The site on this PadR family transcriptional regulator from Bacillota posed a mixed chemical problem: hydrophobic side chains shared a helix with acidic ones. Covering the former is generally favorable, whereas stripping water from a carboxylate is costly unless it finds a partner. Every binding outcome here was a prediction, drawn from complexes that were themselves modeled rather than measured.

The target sequence: MQLSQFPQFEIIILHLLKQQDFSGEHIYQILNKHFQIIEGDILISLFFLQDTHLISSYSLENIVFYHIEDPGLVRYTTLKREYQNIHQSMEALFQNEKTKIQ

The starting binder, a 122-residue nanobody: QVQLVESGGGLVQAGGSLRLSCAASGRTSSIVILAWFRRAPGKEREFVAAIMVSSGRTYYTDSVKGRFTISRDHAKNTVSLQMNSLRPEDTAVYYCAAIHKNFASWSLFASWGQGTRVTVSA

Structure prediction before any mutation:
């Protein structure tokens, strides 16, 4: 499976937009608090999500806001499930490694 | 208002190398990212590589990491894609894209080139 550098920001951006519409600046400010990112990381992720029709944008008072579309909601659910499955598998492996030490 | 012209495509054997170039002209001041995309026969367009104009930070899809290198010649307003260790699955039309940002509104849009064909023979 080919993973792009967008999946880490893809799920997070979709998660935020599931909650409400945000401007690009709002998304950047939120993610930069948690991940110490640069604007380019967000810009290219937003472009990719728009180009694939997972999100849309609209202008309100000269500020662009982003909105999650139905394909984006489906994609988010799939990504969240895959993440949860990986997380559970990794926890099981870590526990086995710890219990093997005697 | 931005024109993108790709060059450097062609036919090459697997394991070989090609260098693509894209010249950007016109109103380039709003460009924040220069990128390469590709479309293989019967498939949708996919992202390959990008470079952020201001920082030079690069981004790659996983299948090309370590094999492809995106670079920018600031003086000539060109972006290049050095493609090494080519595989038959790299066969595609490669498109240059310029991603524009309106800084006041954070709106994003793309200008696209016409594409250059790369064929990698088995």
């Amino acid at each position: 499976m080919q993973l792009s550098q967008f999946p880490q920001f893809e799920i997070i951006i979709l998660h935020l937009l599931k909650q409400q519409d945000f401007s690009g600046e709002h998304i950047y400010q939120i993610l930069n608090k948690h991940f110490q990112i640069i604007e380019g990381d967000i810009l290219i992720s937003l472009f990719f999500l728009q180009d694939t029709h997972l999100i849309s944008s609209y202008s309100l008072e000269n500020i662009v806001f982003y909105h999650i579309e139905d394909p984006g909601l489906v994609r988010y659910t799939t990504l969240k499930r895959e993440y949860q499955n990986i997380h559970q598998s990794m926890e099981a492996l870590f526990q086995n490694e710890k219990t093997k030490i005697q | 208002q931005v024109q993108l012209v790709e060059s450097g495509g062609g036919l090459v054997q697997a394991g070989g190398s090609l260098r693509l170039s894209c010249a950007a002209s016109g109103r380039t001041s709003s460009i924040v990212i220069l990128a390469w995309f590709r479309r293989a026969p019967g498939k949708e367009r996919e992202f390959v590589a990008a470079i952020m104009v201001s920082s030079g930070r690069t981004y790659y899809t996983d299948s090309v990491k370590g094999r492809f290198t995106i670079s920018r010649d600031h003086a000539k307003n060109t972006v290049s894609l050095q493609m090494n260790s080519l595989r038959p699955e790299d066969t595609a039309v490669y498109y240059c894209a310029a991603i524009h940002k309106n800084f006041a509104s954070w709106s994003l849009f793309a200008s696209w080139g016409q594409g250059t064909r790369v064929t990698v023979s088995a």

Both chains were numbered sequentially, without an antibody scheme. Initially, nonpolar binder residues from CDR1, CDR3 and the framework covered target L43, I44 and F47, while binder K101, R57 and R45 formed salt bridges with target E39, D41 and D51, respectively. Each variant was compared with the parent sequence, the best design up to that point.

The M52I/S55D/K101Y/A110P variant's predicted engagement with the target faded. In the binder's CDR2, M52 had rested on target G40 and S55 had grazed target I38; in CDR3, K101 had paired with target E39 and A110 had met target F47. Removing a positive charge and adding a negative one plausibly suited this acidic surface poorly, but no reliable pose emerged to show it.

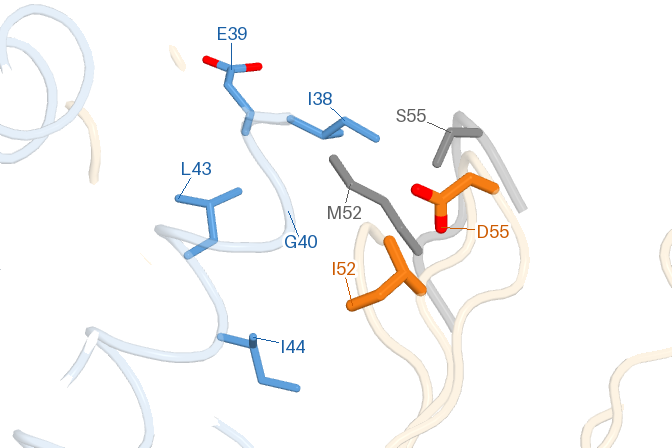
M52I and S55D near target I38, E39 and G40, with old side chains gray, new ones orange and target residues blue. Each close-up shows one of several predicted models, with close polar atoms joined by dashes; the discussion ignores those that don't recur across predictions.

According to the structural model, R57M/Y59E left binding about unchanged. These CDR2 positions had held target D41 through a salt bridge and a hydrogen bond. Both replacements instead lay against target F47 in a different pose, so the tie said little about the value of the original contacts. The parent sequence was kept.

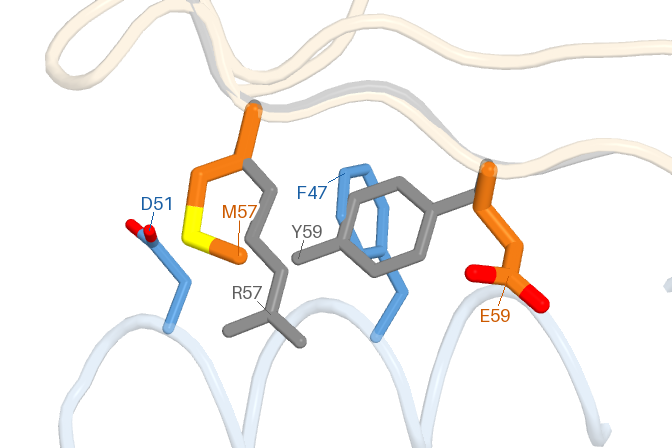
R57M and Y59E with target F47 and D51, the old binder superimposed on the new pose.

With Y59R/L108D, the binder's predicted affinity fell. Binder Y59 had hydrogen-bonded to target D41 and covered I44, while L108 in CDR3 had sat on target L43 and L46. The variant could not be placed with confidence. A carboxylate facing leucines was a likely liability, though the lost tyrosine may also have mattered.

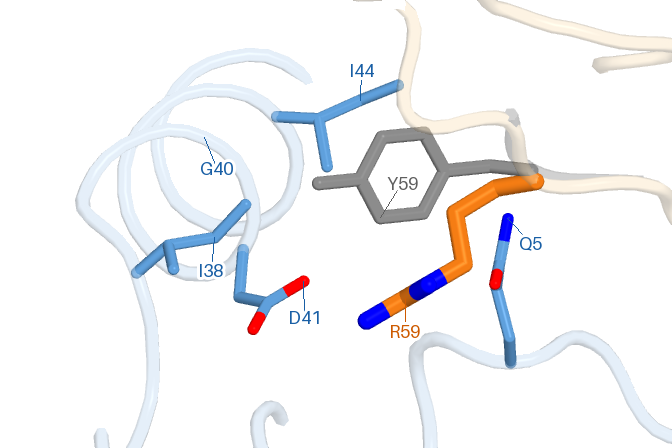
Y59R overlaid on the earlier pose, near target D41 and I44.

Predicted affinity for the S105F/W106Y variant went down. In CDR3, S105 had only skimmed target N62 and V64, but W106 had reached across target G24, E25, Y28, E39, L43 and L46. Tyrosine's smaller ring might have filled that space less well, or phenylalanine might have crowded the loop; without a dependable pose, neither could be established.

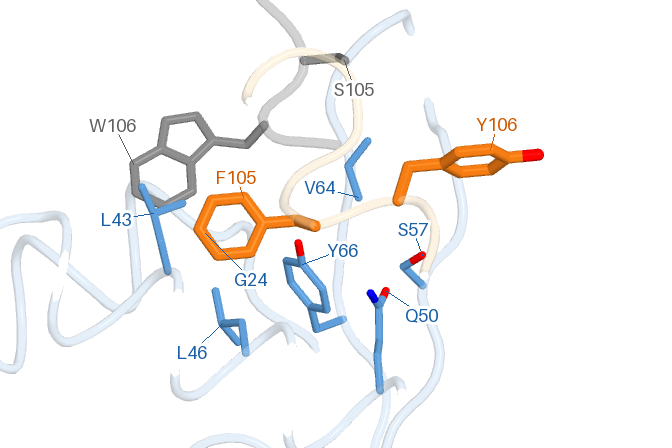
S105F and W106Y overlaid on the earlier pose, near target G24, L43, L46 and V64.

The binder bearing M52I/I99V/K101F/S107D was predicted to engage the target about as tightly as the parent sequence, and was not retained. Binder I52 reached target I44 as well as G40, while V99 and D107 in CDR3 preserved contacts with target F47 and V64. Binder F101 stayed on target L43 but gave up the salt bridge to E39, which now lay against binder F103. Extra packing may have offset the lost charge pair.

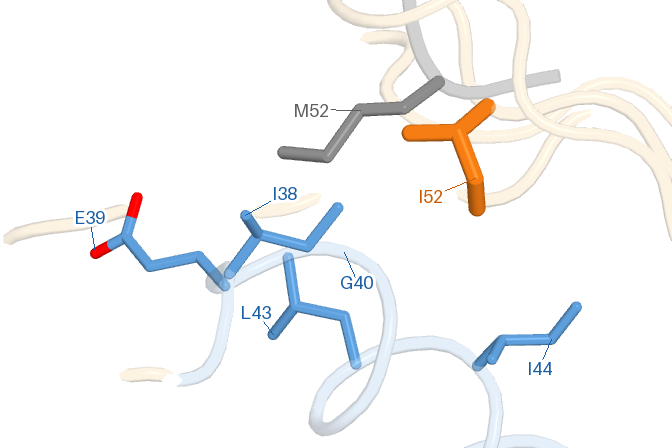
M52I beside target I38, G40 and I44.

The K101F/F103R variant's predicted engagement intensified greatly, and it became the parent sequence. Binder F101 took over the lysine's contact with target L43, and R103, at a CDR3 position previously without a stable contact, took over the salt bridge to target E39. The pair apparently divided the work, with a ring for the leucine and a cation for the acid. The gain came despite losing binder V32's contact with target L43 and binder W106's backbone hydrogen bond to target Y66.

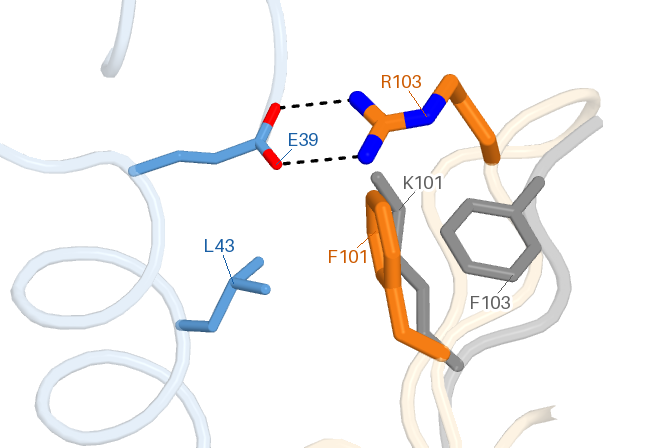
K101F and F103R with target E39 and L43.

In the structural model, M52I/F101E/R103F/A110P decreased binding sharply, leaving no trustworthy pose. The substitutions removed the partner of target E39 and put an acid where a ring had covered target L43, so charge repulsion was a reasonable suspect. The changes at binder 52 and 110, formerly against target G40 and F47, could not be judged separately.

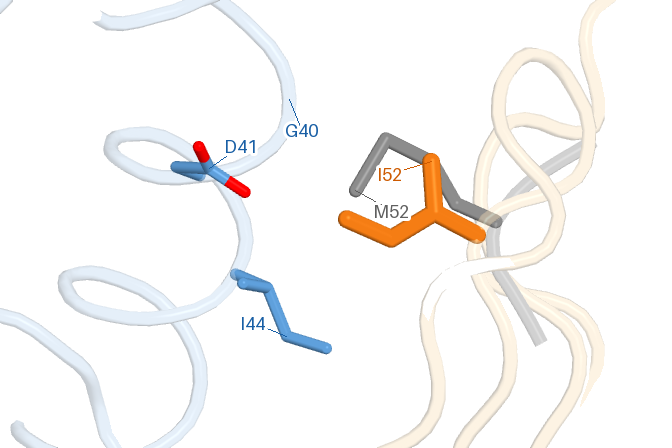
M52I near target G40, D41 and I44.

With Y59R/I99Y/F101E/W106K, computed affinity fell. The binder adopted another pose: R59 lay on target F47, Y99 hydrogen-bonded to target D41, E101 met target F48, and K106 met target R75. Exchanging three aromatic side chains for charged ones probably removed much of what had matched the original surface.

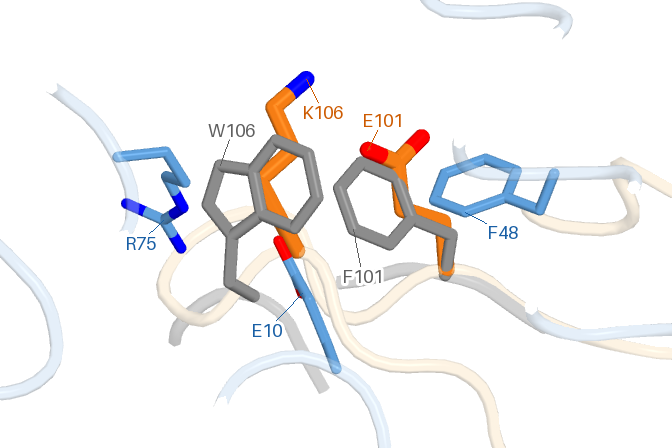
W106K and F101E with target E10, F48 and R75, the old binder superimposed on the new pose.

Predicted affinity for the W106H/S107W variant went down steeply. Histidine offered less surface than binder W106 had spread between target Y28 and L43, while tryptophan added bulk where binder S107 had touched target V64. The modeled placement was uncertain, but an indole one position along did not appear to replace the original.

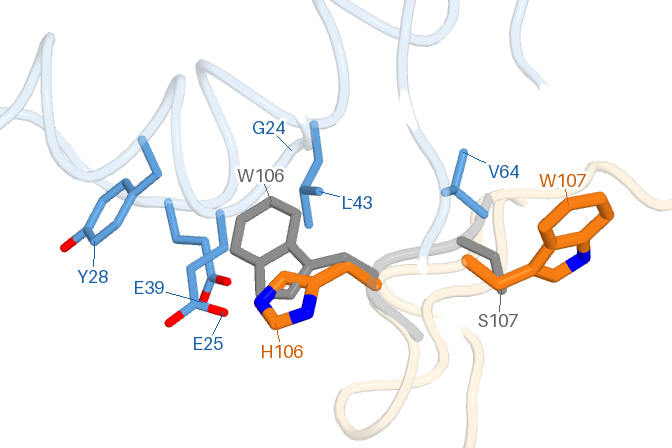
W106H and S107W among target Y28, E39, L43 and V64.

The binder bearing F101L/A110E was predicted to hold the target far less tightly than the parent sequence did. Binder L101 still touched target L43 and binder E110 still touched target F47, so the contacts alone did not explain the drop. Burying a carboxylate against a phenyl ring could have been costly, as could losing aromatic surface at position 101.

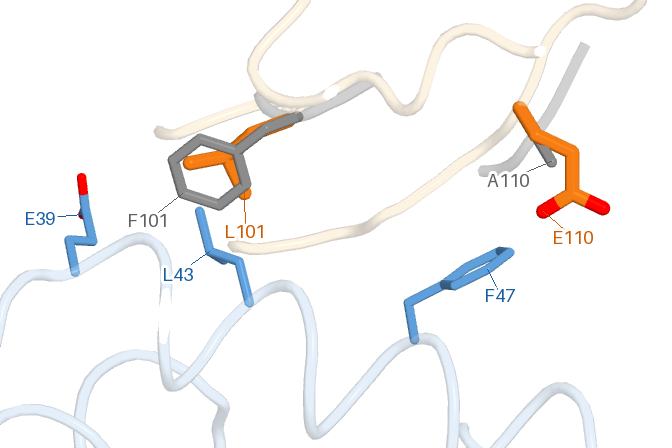
F101L and A110E with target E39, L43 and F47.

The R57S/I99V/H100S/A110P variant's modeled engagement remained roughly steady, and the parent sequence stood. Target D41 lost both its salt bridge to binder R57 and its hydrogen bond to binder Y59. In CDR3, V99 stayed on target F47, P110 lost that contact, and position 100 had no lasting contact before or after. New packing by binder V32, I33 and F37, on target L43, F47 and D51 respectively, may have compensated.

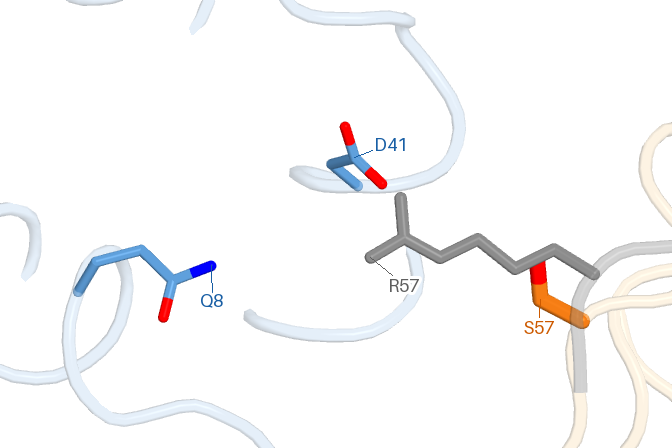
R57S near target Q8 and D41.

According to the structural model, M52L/I99V/S107D/F109R increased binding, and all four substitutions entered the parent sequence. Binder L52, V99 and D107 kept their predecessors' contacts with target G40, F47 and V64, while position 109 in CDR3 had no persistent partner in either form. Elsewhere, binder R57 and S105 gained packing against target D41 and N62, and binder L108 left target L46. A subtle resettling of the loops was possible, but no single substitution could be credited.

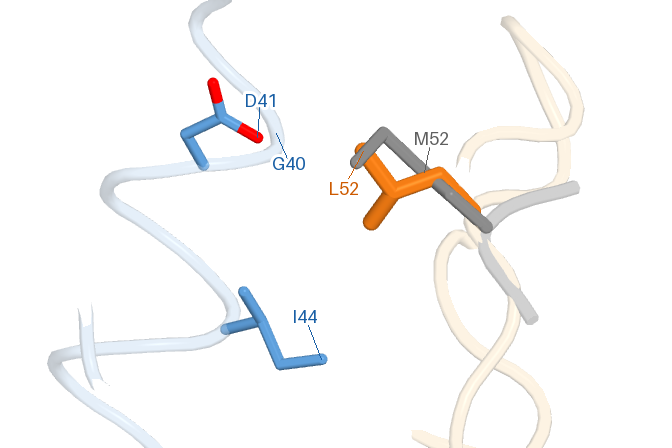
M52L beside target G40, D41 and I44.

With S105W/W106N, expected affinity fell a long way, and no pose was convincing. Binder S105 had touched target N62 and shared a backbone hydrogen bond with target V64, on a strand. Tryptophan may have fitted poorly there, while a small, polar asparagine was unlikely to reproduce binder W106's broad contact with the target's helices.

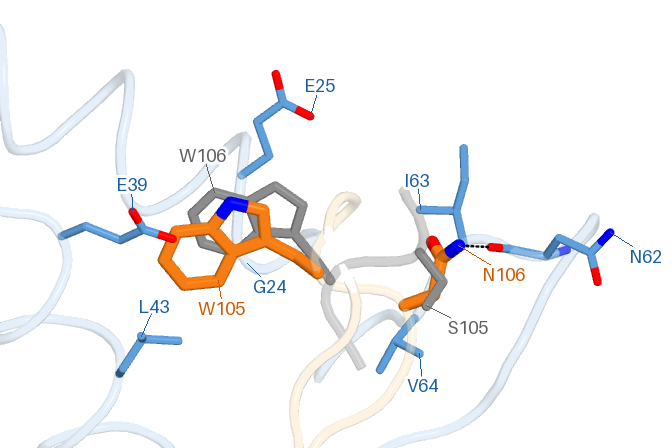
S105W and W106N among target E25, L43, N62 and V64.

Predicted affinity for the R103Y/A104I variant went down. Binder Y103 found no stable contact to replace the salt bridge with target E39, and its neighbor I104 merely brushed target I63. The binder's framework F47 also lost contact with target F6. The result was consistent with a need for positive charge at 103, although that substitution was not made alone.

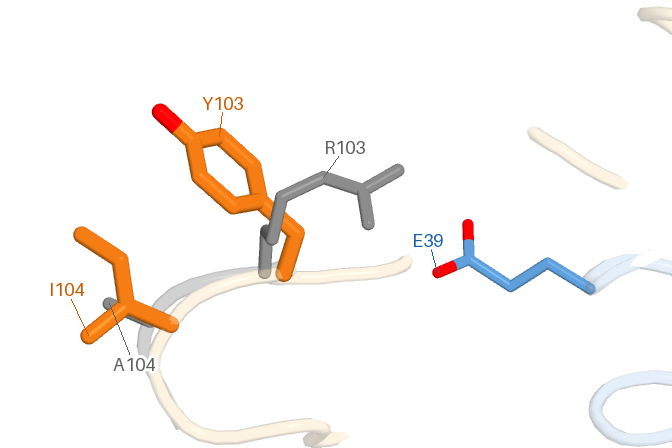
R103Y and A104I with target E39.

The binder bearing L52Y/L108M was computed to engage the target about as tightly as the parent sequence, which was retained. Binder Y52 extended from target G40 to I38, and binder M108 added target L46 to L43 and F47. Both positions seemed to accept longer uncharged side chains, but wider contact brought no clear benefit.

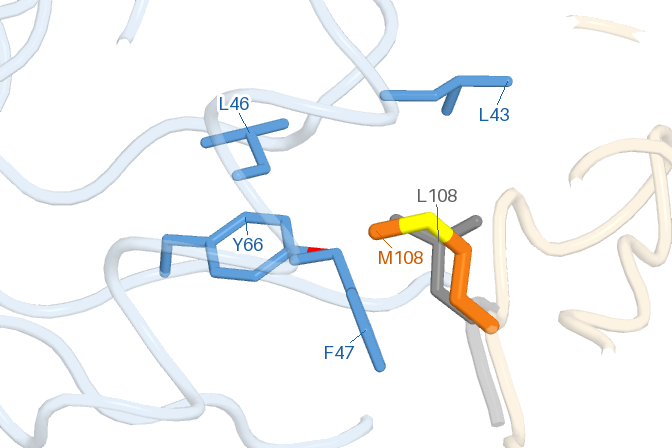
L108M among target L43, L46, F47 and Y66.

The S105L/L108V variant's predicted engagement faded. Binder L105 preserved the contact with target N62 and the backbone bond to target V64. The shorter binder V108 kept target F47 but no longer reached L43, and binder W112 came onto target F47. Lost reach at 108 fitted the earlier tolerance of methionine, though bulk at 105 remained another explanation.

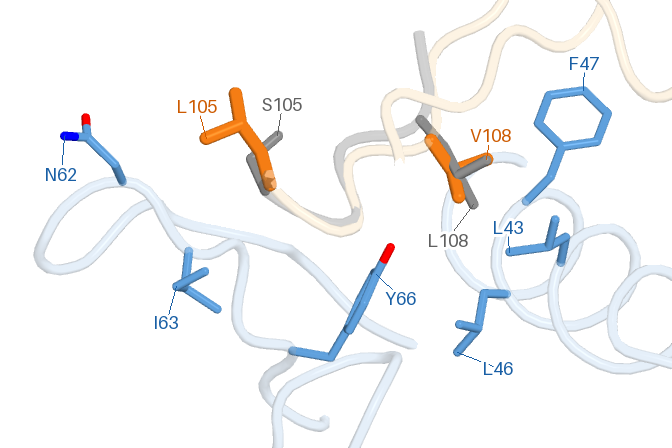
S105L and L108V with target L43, F47 and N62.

In the structural model, S105I/D107N decreased binding. Both CDR3 positions kept their contacts with the target's N62 and V64, leaving no obvious local cause. Farther away, binder I33 and R57 lost packing against target L43 and D41, while binder V32 and L52 gained it against target L43 and I44. The branched isoleucine or the missing charge may have shifted how the binder sat.

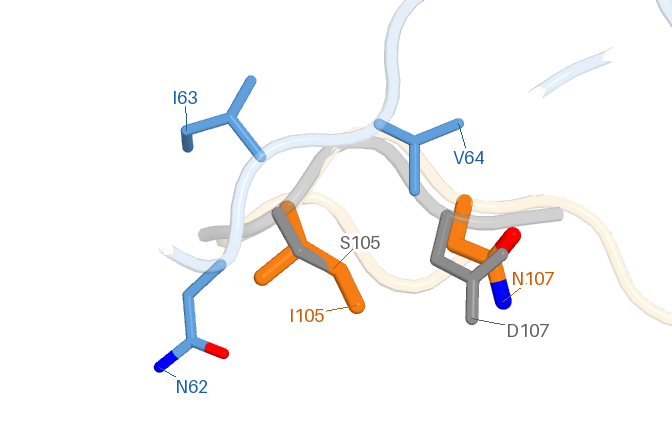
S105I and D107N beside target N62, I63 and V64.

The best design overall carried M52L/I99V/K101F/F103R/S107D/F109R. Its interface was modeled with confidence, and its predicted binding was far better than that of the starting nanobody.

Its sequence: QVQLVESGGGLVQAGGSLRLSCAASGRTSSIVILAWFRRAPGKEREFVAAILVSSGRTYYTDSVKGRFTISRDHAKNTVSLQMNSLRPEDTAVYYCAAVHFNRASWDLRASWGQGTRVTVSA

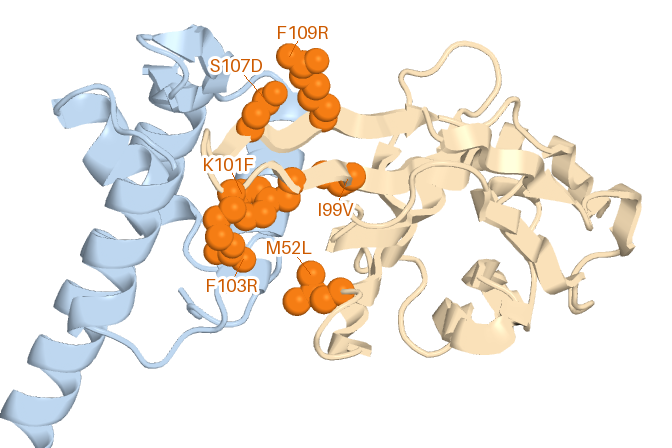
The whole final complex, with the target pale blue, the binder pale orange and side chains that differ from the start as orange spheres.

The predictions favored a nonpolar cover for target L43, I44 and F47, bordered by partners for the acids. In the binder's CDR3, that meant tryptophan at 106, phenylalanine at 101 together with arginine at 103 for target E39, leucine or methionine at 108, and valine or isoleucine at 99. Binder I33, F37, F47 and R45, the partner of target D51, also contributed contacts but were never varied. Binder R57 and Y59 served target D41, although one variant lost both polar bonds without evident cost.

The predictions disfavored variants that replaced binder W106 or R103, enlarged S105, shortened L108, put arginine at 59, or placed an acid at 101, 108 or 110 facing the hydrophobic patch. Aspartate was nonetheless accepted at binder 107, beside the target's strand. Because every variant combined substitutions, each positional preference remained an inference.